# A nanobody at the helix, loop and strand face of a Nocardia NIPSNAP protein

An arginine sat on a helix in the middle of this site, with tyrosines nearby and a short, glycine-containing loop to one side. It belonged to the target, a NIPSNAP family protein from an unclassified Nocardia, whose sequence here may represent a single domain. The binder was a 112-residue nanobody.

Target sequence: MITCVVEYVIDPAEIDAFERFGRRWMDLVDRHGGTHHGYFLPSEGASDKAIALFSFASLSAYEQYRALFGVDPDFIEADRIRDESGCVLRYERTFMRPMLPDRDIN

Starting nanobody: EVQLVESGGGLVQAGGSLRLSCVASGIILRDDEMAWYRQPPGNERDWVATIYRSFTEYADSVKGRFTVSRDNAKNTLYLQMNSLEPEDTATYYCWDEDNHIWGQGTLVTVSS

Computed backbone of the complex, before any changes:
Amino acid sequence: MITCVVEYVIDPAEIDAFERFGRRWMDLVDRHGGTHHGYFLPSEGASDKAIALFSFASLSAYEQYRALFGVDPDFIEADRIRDESGCVLRYERTFMRPMLPDRDIN
Amino acid sequence: EVQLVESGGGLVQAGGSLRLSCVASGIILRDDEMAWYRQPPGNERDWVATIYRSFTEYADSVKGRFTVSRDNAKNTLYLQMNSLEPEDTATYYCWDEDNHIWGQGTLVTVSS
Repeated sequence: MITCVVEYVIDPAEIDAFERFGRRWMDLVDRHGGTHHGYFLPSEGASDKAIALFSFASLSAYEQYRALFGVDPDFIEADRIRDESGCVLRYERTFMRPMLPDRDIN
Repeated sequence: EVQLVESGGGLVQAGGSLRLSCVASGIILRDDEMAWYRQPPGNERDWVATIYRSFTEYADSVKGRFTVSRDNAKNTLYLQMNSLEPEDTATYYCWDEDNHIWGQGTLVTVSS
């Protein structure tokens, strides 16, 4: 299992667009072989930082997901929200080995 | 106007090497996330490799054989392909993730 950690620098004035983008992207990951762990948005401190985490069980699953970029209509629509609003100023992506708790979600 | 133009494709025998180039115009690639994709004949487009700053990532089928790199002075992305196999036959596309722009593709044919 690999976890993709995306660190965003966002435009705080476009937070509503970033939230719409994130909601779409969570659905896209879940429908295309991944597990999205959520978006973490500014609360206190820096107003322009956000983080997203999602995982794939295998490199093959990740590669199938990557193949859809720029060609799948739903991915293109989600990208349009991001691009037209300018809500994401830049990002960094890091792949990590997850160490997650075993406890049930209440 | 933003364009990505791939070149360097051609016919090569199995075990051979090719270097693909992707030259950008209308943008500066410097820190953009760039990727190579390929579409084998009659098949869907597959992800091959990604470069973002100093980070590189490869599809499992090309690890150790392909190397992605960039030359910011030439505004050019490269894909060095070694130990080519017939299964590597495809049209190779350059993709700029930041600007969402595809190149037109360059055909690589690997004969057995």

All structures and binding outcomes below were computational estimates, and none was measured. Numbering runs sequentially along each chain and follows no antibody scheme.

The arginine was the target's Arg66. In the starting model, the nanobody's Glu33 and Glu57 formed salt bridges with it, Thr50 hydrogen-bonded to it, and Trp47 lay against it. Each mutant carried one replacement in the nanobody and was compared with the best design so far.

## CDR3's His100 and CDR2's Phe55

The affinity of the p.His100Thr mutant was predicted to stay level with that of the starting design. His100, in CDR3, had hydrogen-bonded to the target's Asp79, Arg82 and Asp83, whereas the shorter threonine only grazed the aspartates. Those bonds apparently offered little net gain, perhaps because water could serve this charged helix equally well. His100 stayed.

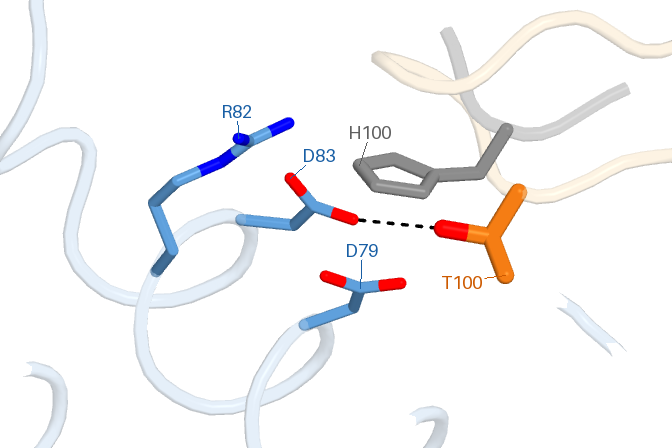
p.His100Thr beside the target's Asp79, Arg82 and Asp83, with the old side chain gray, the new one orange and target residues blue. The close-ups each come from a single predicted structure, whose polar contacts are dashed; only those that persist from model to model count as bonds in the text.

The p.Phe55Leu mutant bound about equally well in the model. This CDR2 phenylalanine had rested on the target's Phe95, and leucine leaned on Arg93 along the same strand. One packing contact seemed to substitute for the other, and Phe55 was retained.

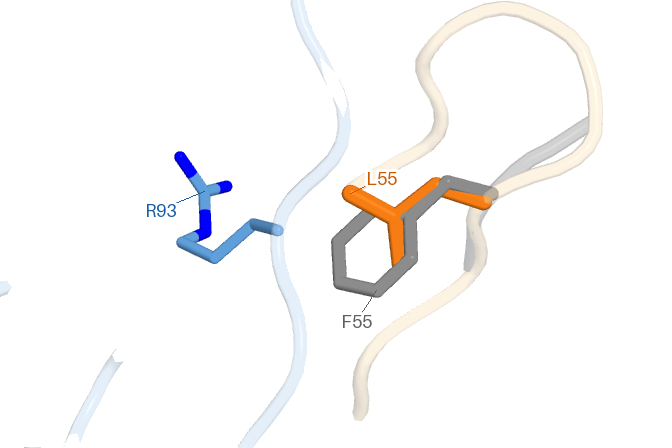
p.Phe55Leu near the target's Arg93, with the old binder laid onto the new pose.

For p.His100Gln, the computed result was far weaker binding. Glutamine could in principle have replaced histidine's hydrogen bonds to Asp79, Arg82 and Asp83, but no reliable docking arrangement emerged. Since threonine had given up those bonds harmlessly, their loss could not explain this result. The starting design remained the best so far.

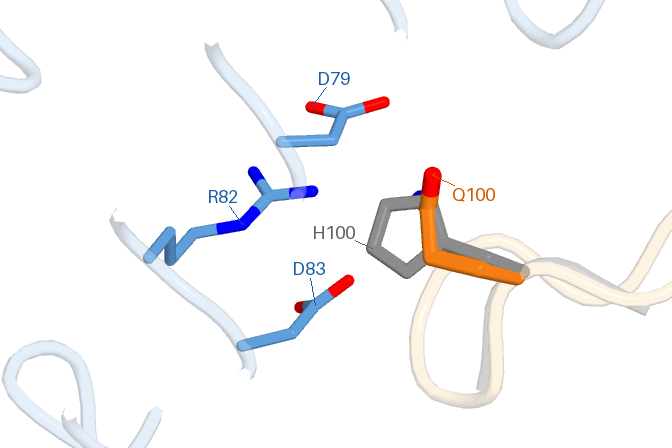
p.His100Gln laid onto the earlier design's pose, with the target's Asp79, Arg82 and Asp83.

## CDR2 against the Arg66 helix

The replacement p.Glu57Met seemed to help predicted binding. Glu57 had formed a salt bridge with Arg66, hydrogen-bonded to Tyr62, and packed on Tyr62 and Phe95. Methionine lay along the target's Tyr62, Glu63 and Arg66 instead. A flexible, uncharged chain may have suited that surface because it was cheaper to bury and put no negative charge near Glu63.

The nanobody's framework shifted too. Tyr37 moved its hydrogen bond from the backbone of Arg66 to that of Phe69 and reached Val71, while Trp47 left Tyr62 and Arg66 and picked up Ala67. This mutant became the best design so far.

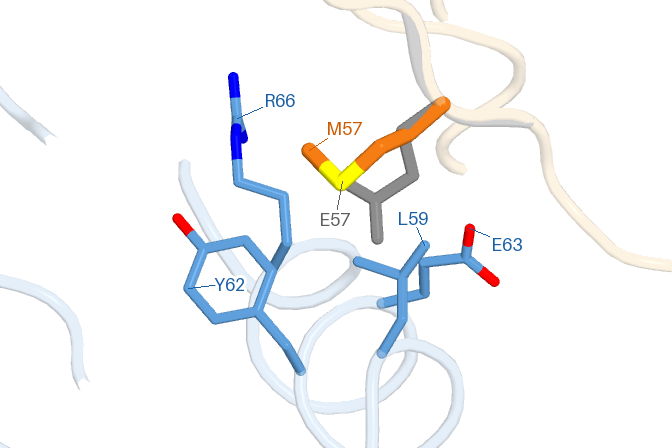
p.Glu57Met with the target's Leu59, Tyr62, Glu63 and Arg66, the old binder laid onto the new pose.

With p.Thr50Asn, expected affinity rose above that of the Met57 design. Threonine's hydrogen bond to Arg66 gave way to simple packing by asparagine. In CDR3, Trp95 gained contact with the target's Phe69, and Glu97 left an unfavorable spot near Asp79 and paired with Arg66. The benefit plausibly came from these neighbors settling into better places. Asn50 was carried forward with Met57.

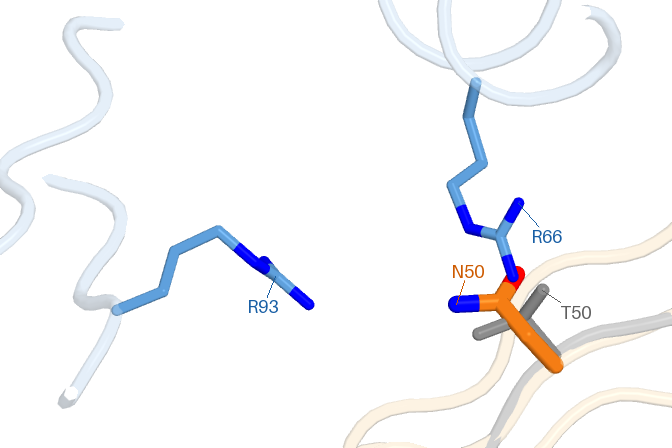
p.Thr50Asn next to the target's Arg66 and Arg93.

## The Phe69 loop and the charged strand

The p.Trp95Tyr mutant was predicted to bind much worse. The nanobody's Trp95 had covered Phe69 and Gly70 in the target's loop, and with tyrosine the model could not place the binder with confidence. Glycine leaves backbone exposed for a broad, flat ring to lie on, and tyrosine may have been too small for the job. Trp95 stayed.

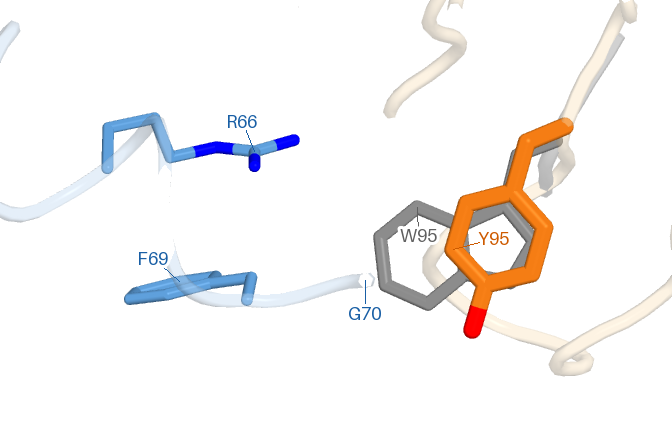
p.Trp95Tyr with the target's Arg66, Phe69 and Gly70.

Computed binding was essentially unaltered by p.Arg53His. In CDR2, Arg53 had packed against the target's Glu92 and formed a salt bridge with it, while histidine merely brushed it. The ion pair therefore looked dispensable, though the swap brought no advantage and was not kept.

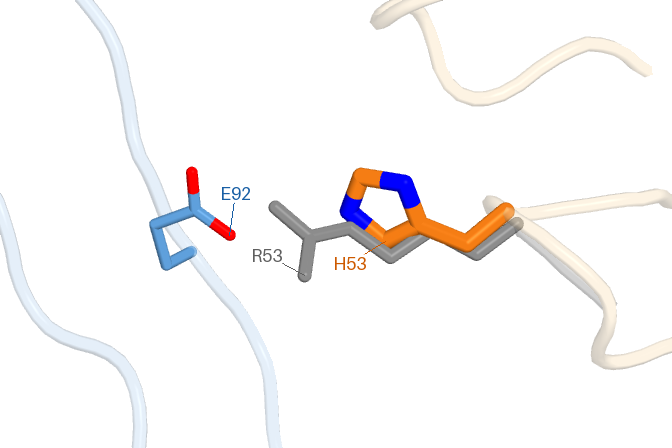
p.Arg53His beside the target's Glu92.

In the model, p.Glu97Met appeared to hurt binding. Methionine preserved Glu97's packing on Phe69 and lay against Arg66, but could not form the salt bridge. The neighboring Asp98 also lost its backbone hydrogen bond to the target's Arg82. Unlike position 57, this position seemed to need its charge, so Glu97 remained.

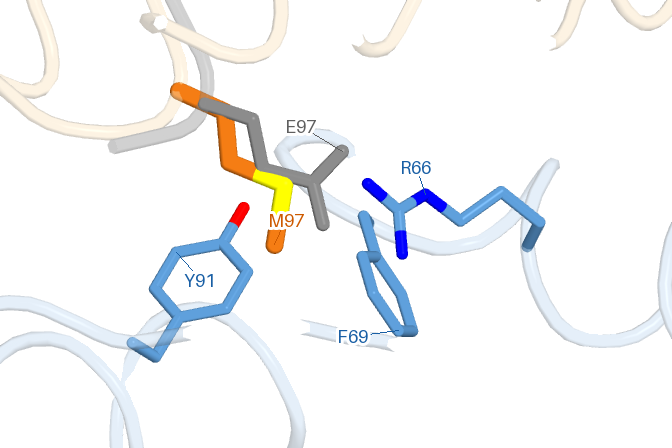
p.Glu97Met among the target's Arg66, Phe69 and Tyr91.

Predicted affinity for p.Glu33Thr sank far below that of the best design so far. From CDR1, Glu33 had bridged the target's Arg66 and Arg93 and hydrogen-bonded to Tyr91. Short, neutral threonine could offer no charge to either arginine, a likely reason why no dependable complex was found. The mutant was dropped.

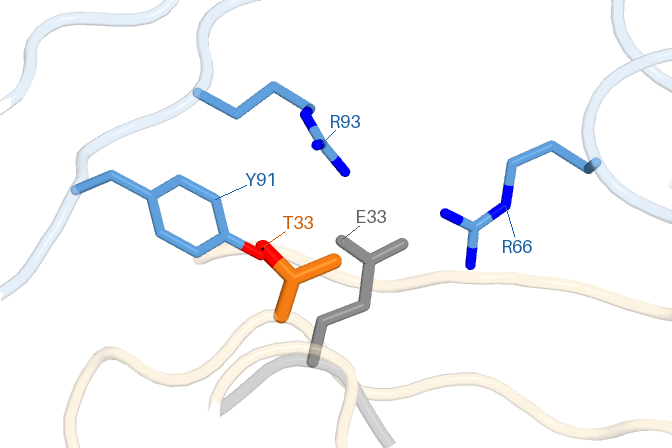
p.Glu33Thr with the target's Arg66, Tyr91 and Arg93.

The p.Arg53Ser mutant bound far worse, according to the model. Arginine's pairing with Glu92 vanished, and serine made no consistent contact with the target. Histidine had managed without the salt bridge, so charge alone was an unlikely explanation. A larger side chain may have supported CDR2 or covered the strand's edge, but the contacts did not settle this. Arg53 stayed.

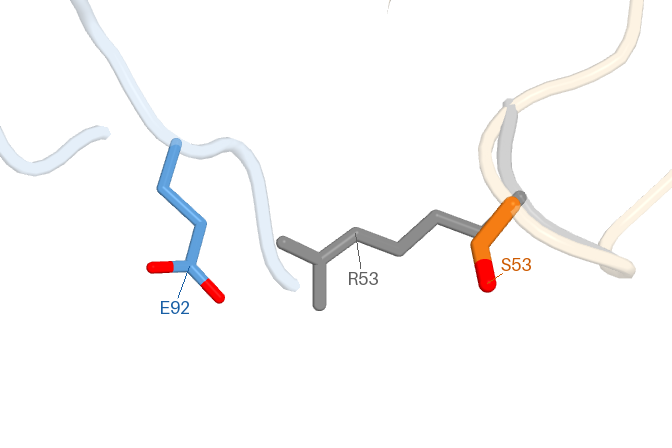
p.Arg53Ser and the target's Glu92.

Much weaker binding was computed for p.Glu97Ile. Glutamate had paired with Arg66 and packed on Phe69, whereas isoleucine yielded no trustworthy pose. Like methionine, it removed the charge, and its rigid branch near the backbone may have made it harder still to accommodate. It was discarded.

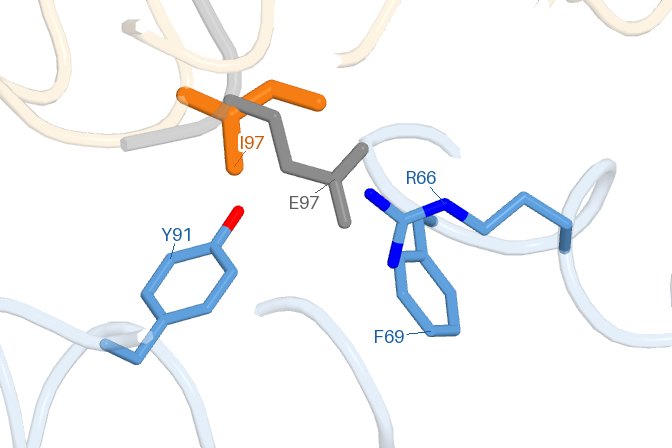
p.Glu97Ile with the target's Arg66, Phe69 and Tyr91.

The replacement p.Glu33Trp looked severely damaging to predicted binding. It put a bulky ring where a carboxylate had engaged Arg66, Arg93 and Tyr91, and the binder's placement became uncertain. With small and large neutral residues both faring badly, the missing charge was the simplest shared explanation. Tryptophan was not kept.

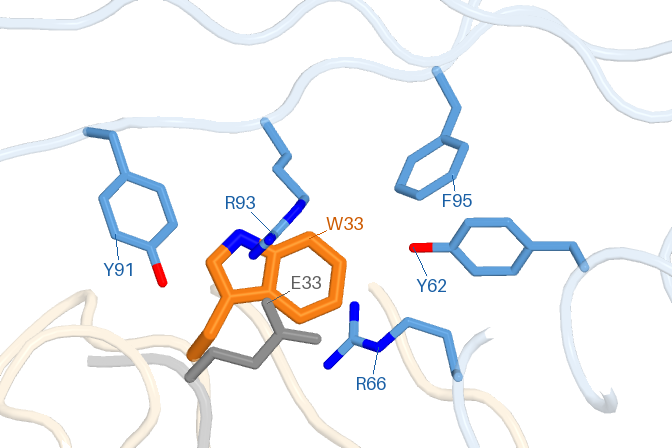
p.Glu33Trp amid the target's Tyr62, Arg66, Tyr91, Arg93 and Phe95.

The modelled affinity of p.Glu33Asp rose above that of the best design so far. Aspartate kept the salt bridges to Arg66 and Arg93 but gave up the hydrogen bond to Tyr91. The nanobody's Glu97 gained a salt bridge to Arg93, and His100 gained a hydrogen bond to Arg82. The shorter acid may have supplied the needed charge while leaving room for CDR3. Asp33 joined Asn50 and Met57.

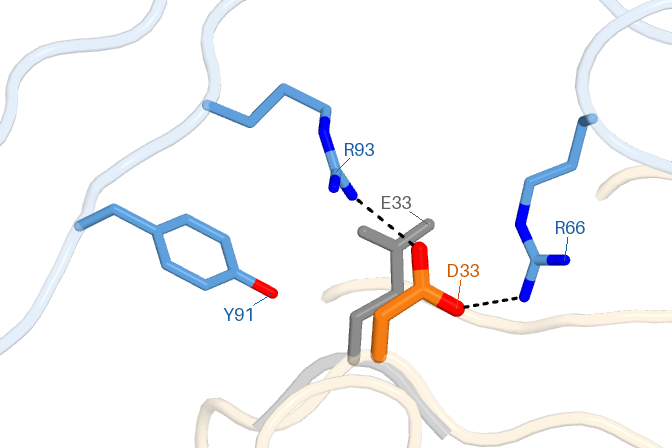
p.Glu33Asp with the target's Arg66, Tyr91 and Arg93.

## CDR3 near Arg82 and CDR1 near Arg66

The p.Asp98Pro mutant was expected to bind better. Proline preserved Asp98's backbone hydrogen bond to Arg82 and its packing on Tyr91. It could not hydrogen-bond to Tyr91, but Glu97 took over that role while releasing Arg66. Proline restricts backbone motion, so it may have held CDR3 in a suitable shape. This became the best design so far.

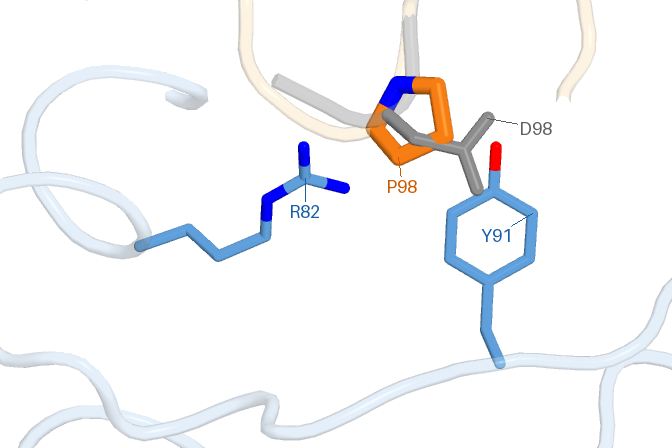
p.Asp98Pro against the target's Arg82 and Tyr91.

The calculation gave unchanged binding for p.Asn99Ser. Asn99, in CDR3, had only skimmed the target's Arg82, and serine had no lasting contact. There was apparently little to lose or gain, and asparagine stayed.

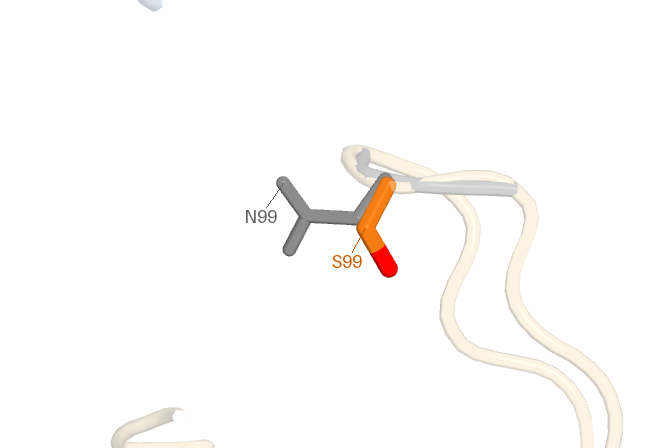
p.Asn99Ser, with no target residue close enough to be drawn.

The replacement p.Ala35Trp seemed to hurt predicted binding badly. Ala35, in CDR1, had scarcely reached Arg66. Tryptophan packed against it, as Met57 now did too, but the nanobody's Tyr37 lost its hydrogen bond to Arg66, Asn50 lost its packing there, and Arg45 came off Val71. The large ring probably crowded a spot that was already well filled, and alanine was retained.

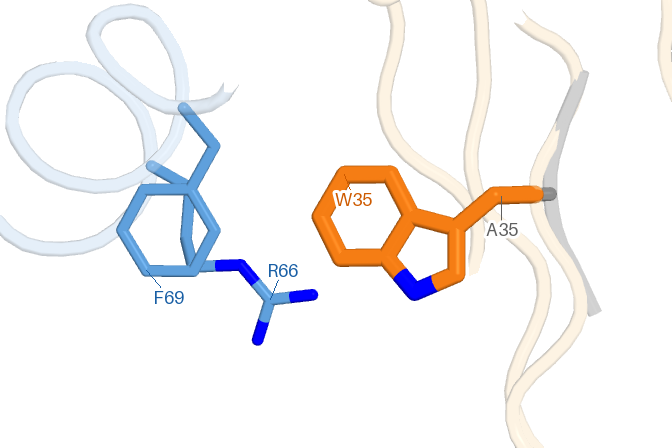
p.Ala35Trp with the target's Arg66 and Phe69, the old binder laid onto the new pose.

## The whole interface

The best design overall was p.Glu33Asp + p.Thr50Asn + p.Glu57Met + p.Asp98Pro. It was predicted to bind far better than the starting nanobody, with a confidently modelled interface.

Final nanobody: EVQLVESGGGLVQAGGSLRLSCVASGIILRDDDMAWYRQPPGNERDWVANIYRSFTMYADSVKGRFTVSRDNAKNTLYLQMNSLEPEDTATYYCWDEPNHIWGQGTLVTVSS

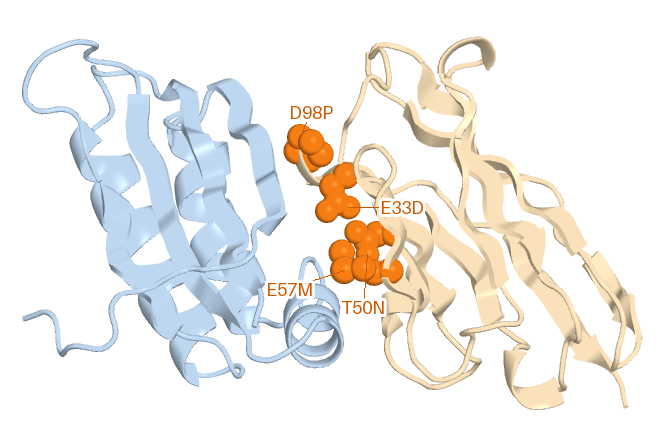
The final complex, with the target pale blue, the binder pale orange and side chains that differ from the start shown as orange spheres.

The predictions favored well-placed acids facing the target's arginines. The binder's Asp33 paired with Arg66 and Arg93, while Glu97 ended up pairing with Arg82 and Arg93 and hydrogen-bonding to Tyr91. Along the helix from Leu59 to Ala67, they favored uncharged packing from Met57 and Asn50, alongside the framework's Trp47. The Phe69 to Val71 loop suited broad aromatic cover from Trp95, accompanied by Tyr37 and Trp102, and proline at 98 fitted against Tyr91.

The models tolerated leucine at binder position 55, serine at 99, histidine at 53 and threonine at 100, but that tolerance did not extend to serine at 53 or glutamine at 100. Above all, they argued against neutral residues at 33 or 97, a smaller ring at 95, and bulk at 35, where the target's Arg66 appeared to need room.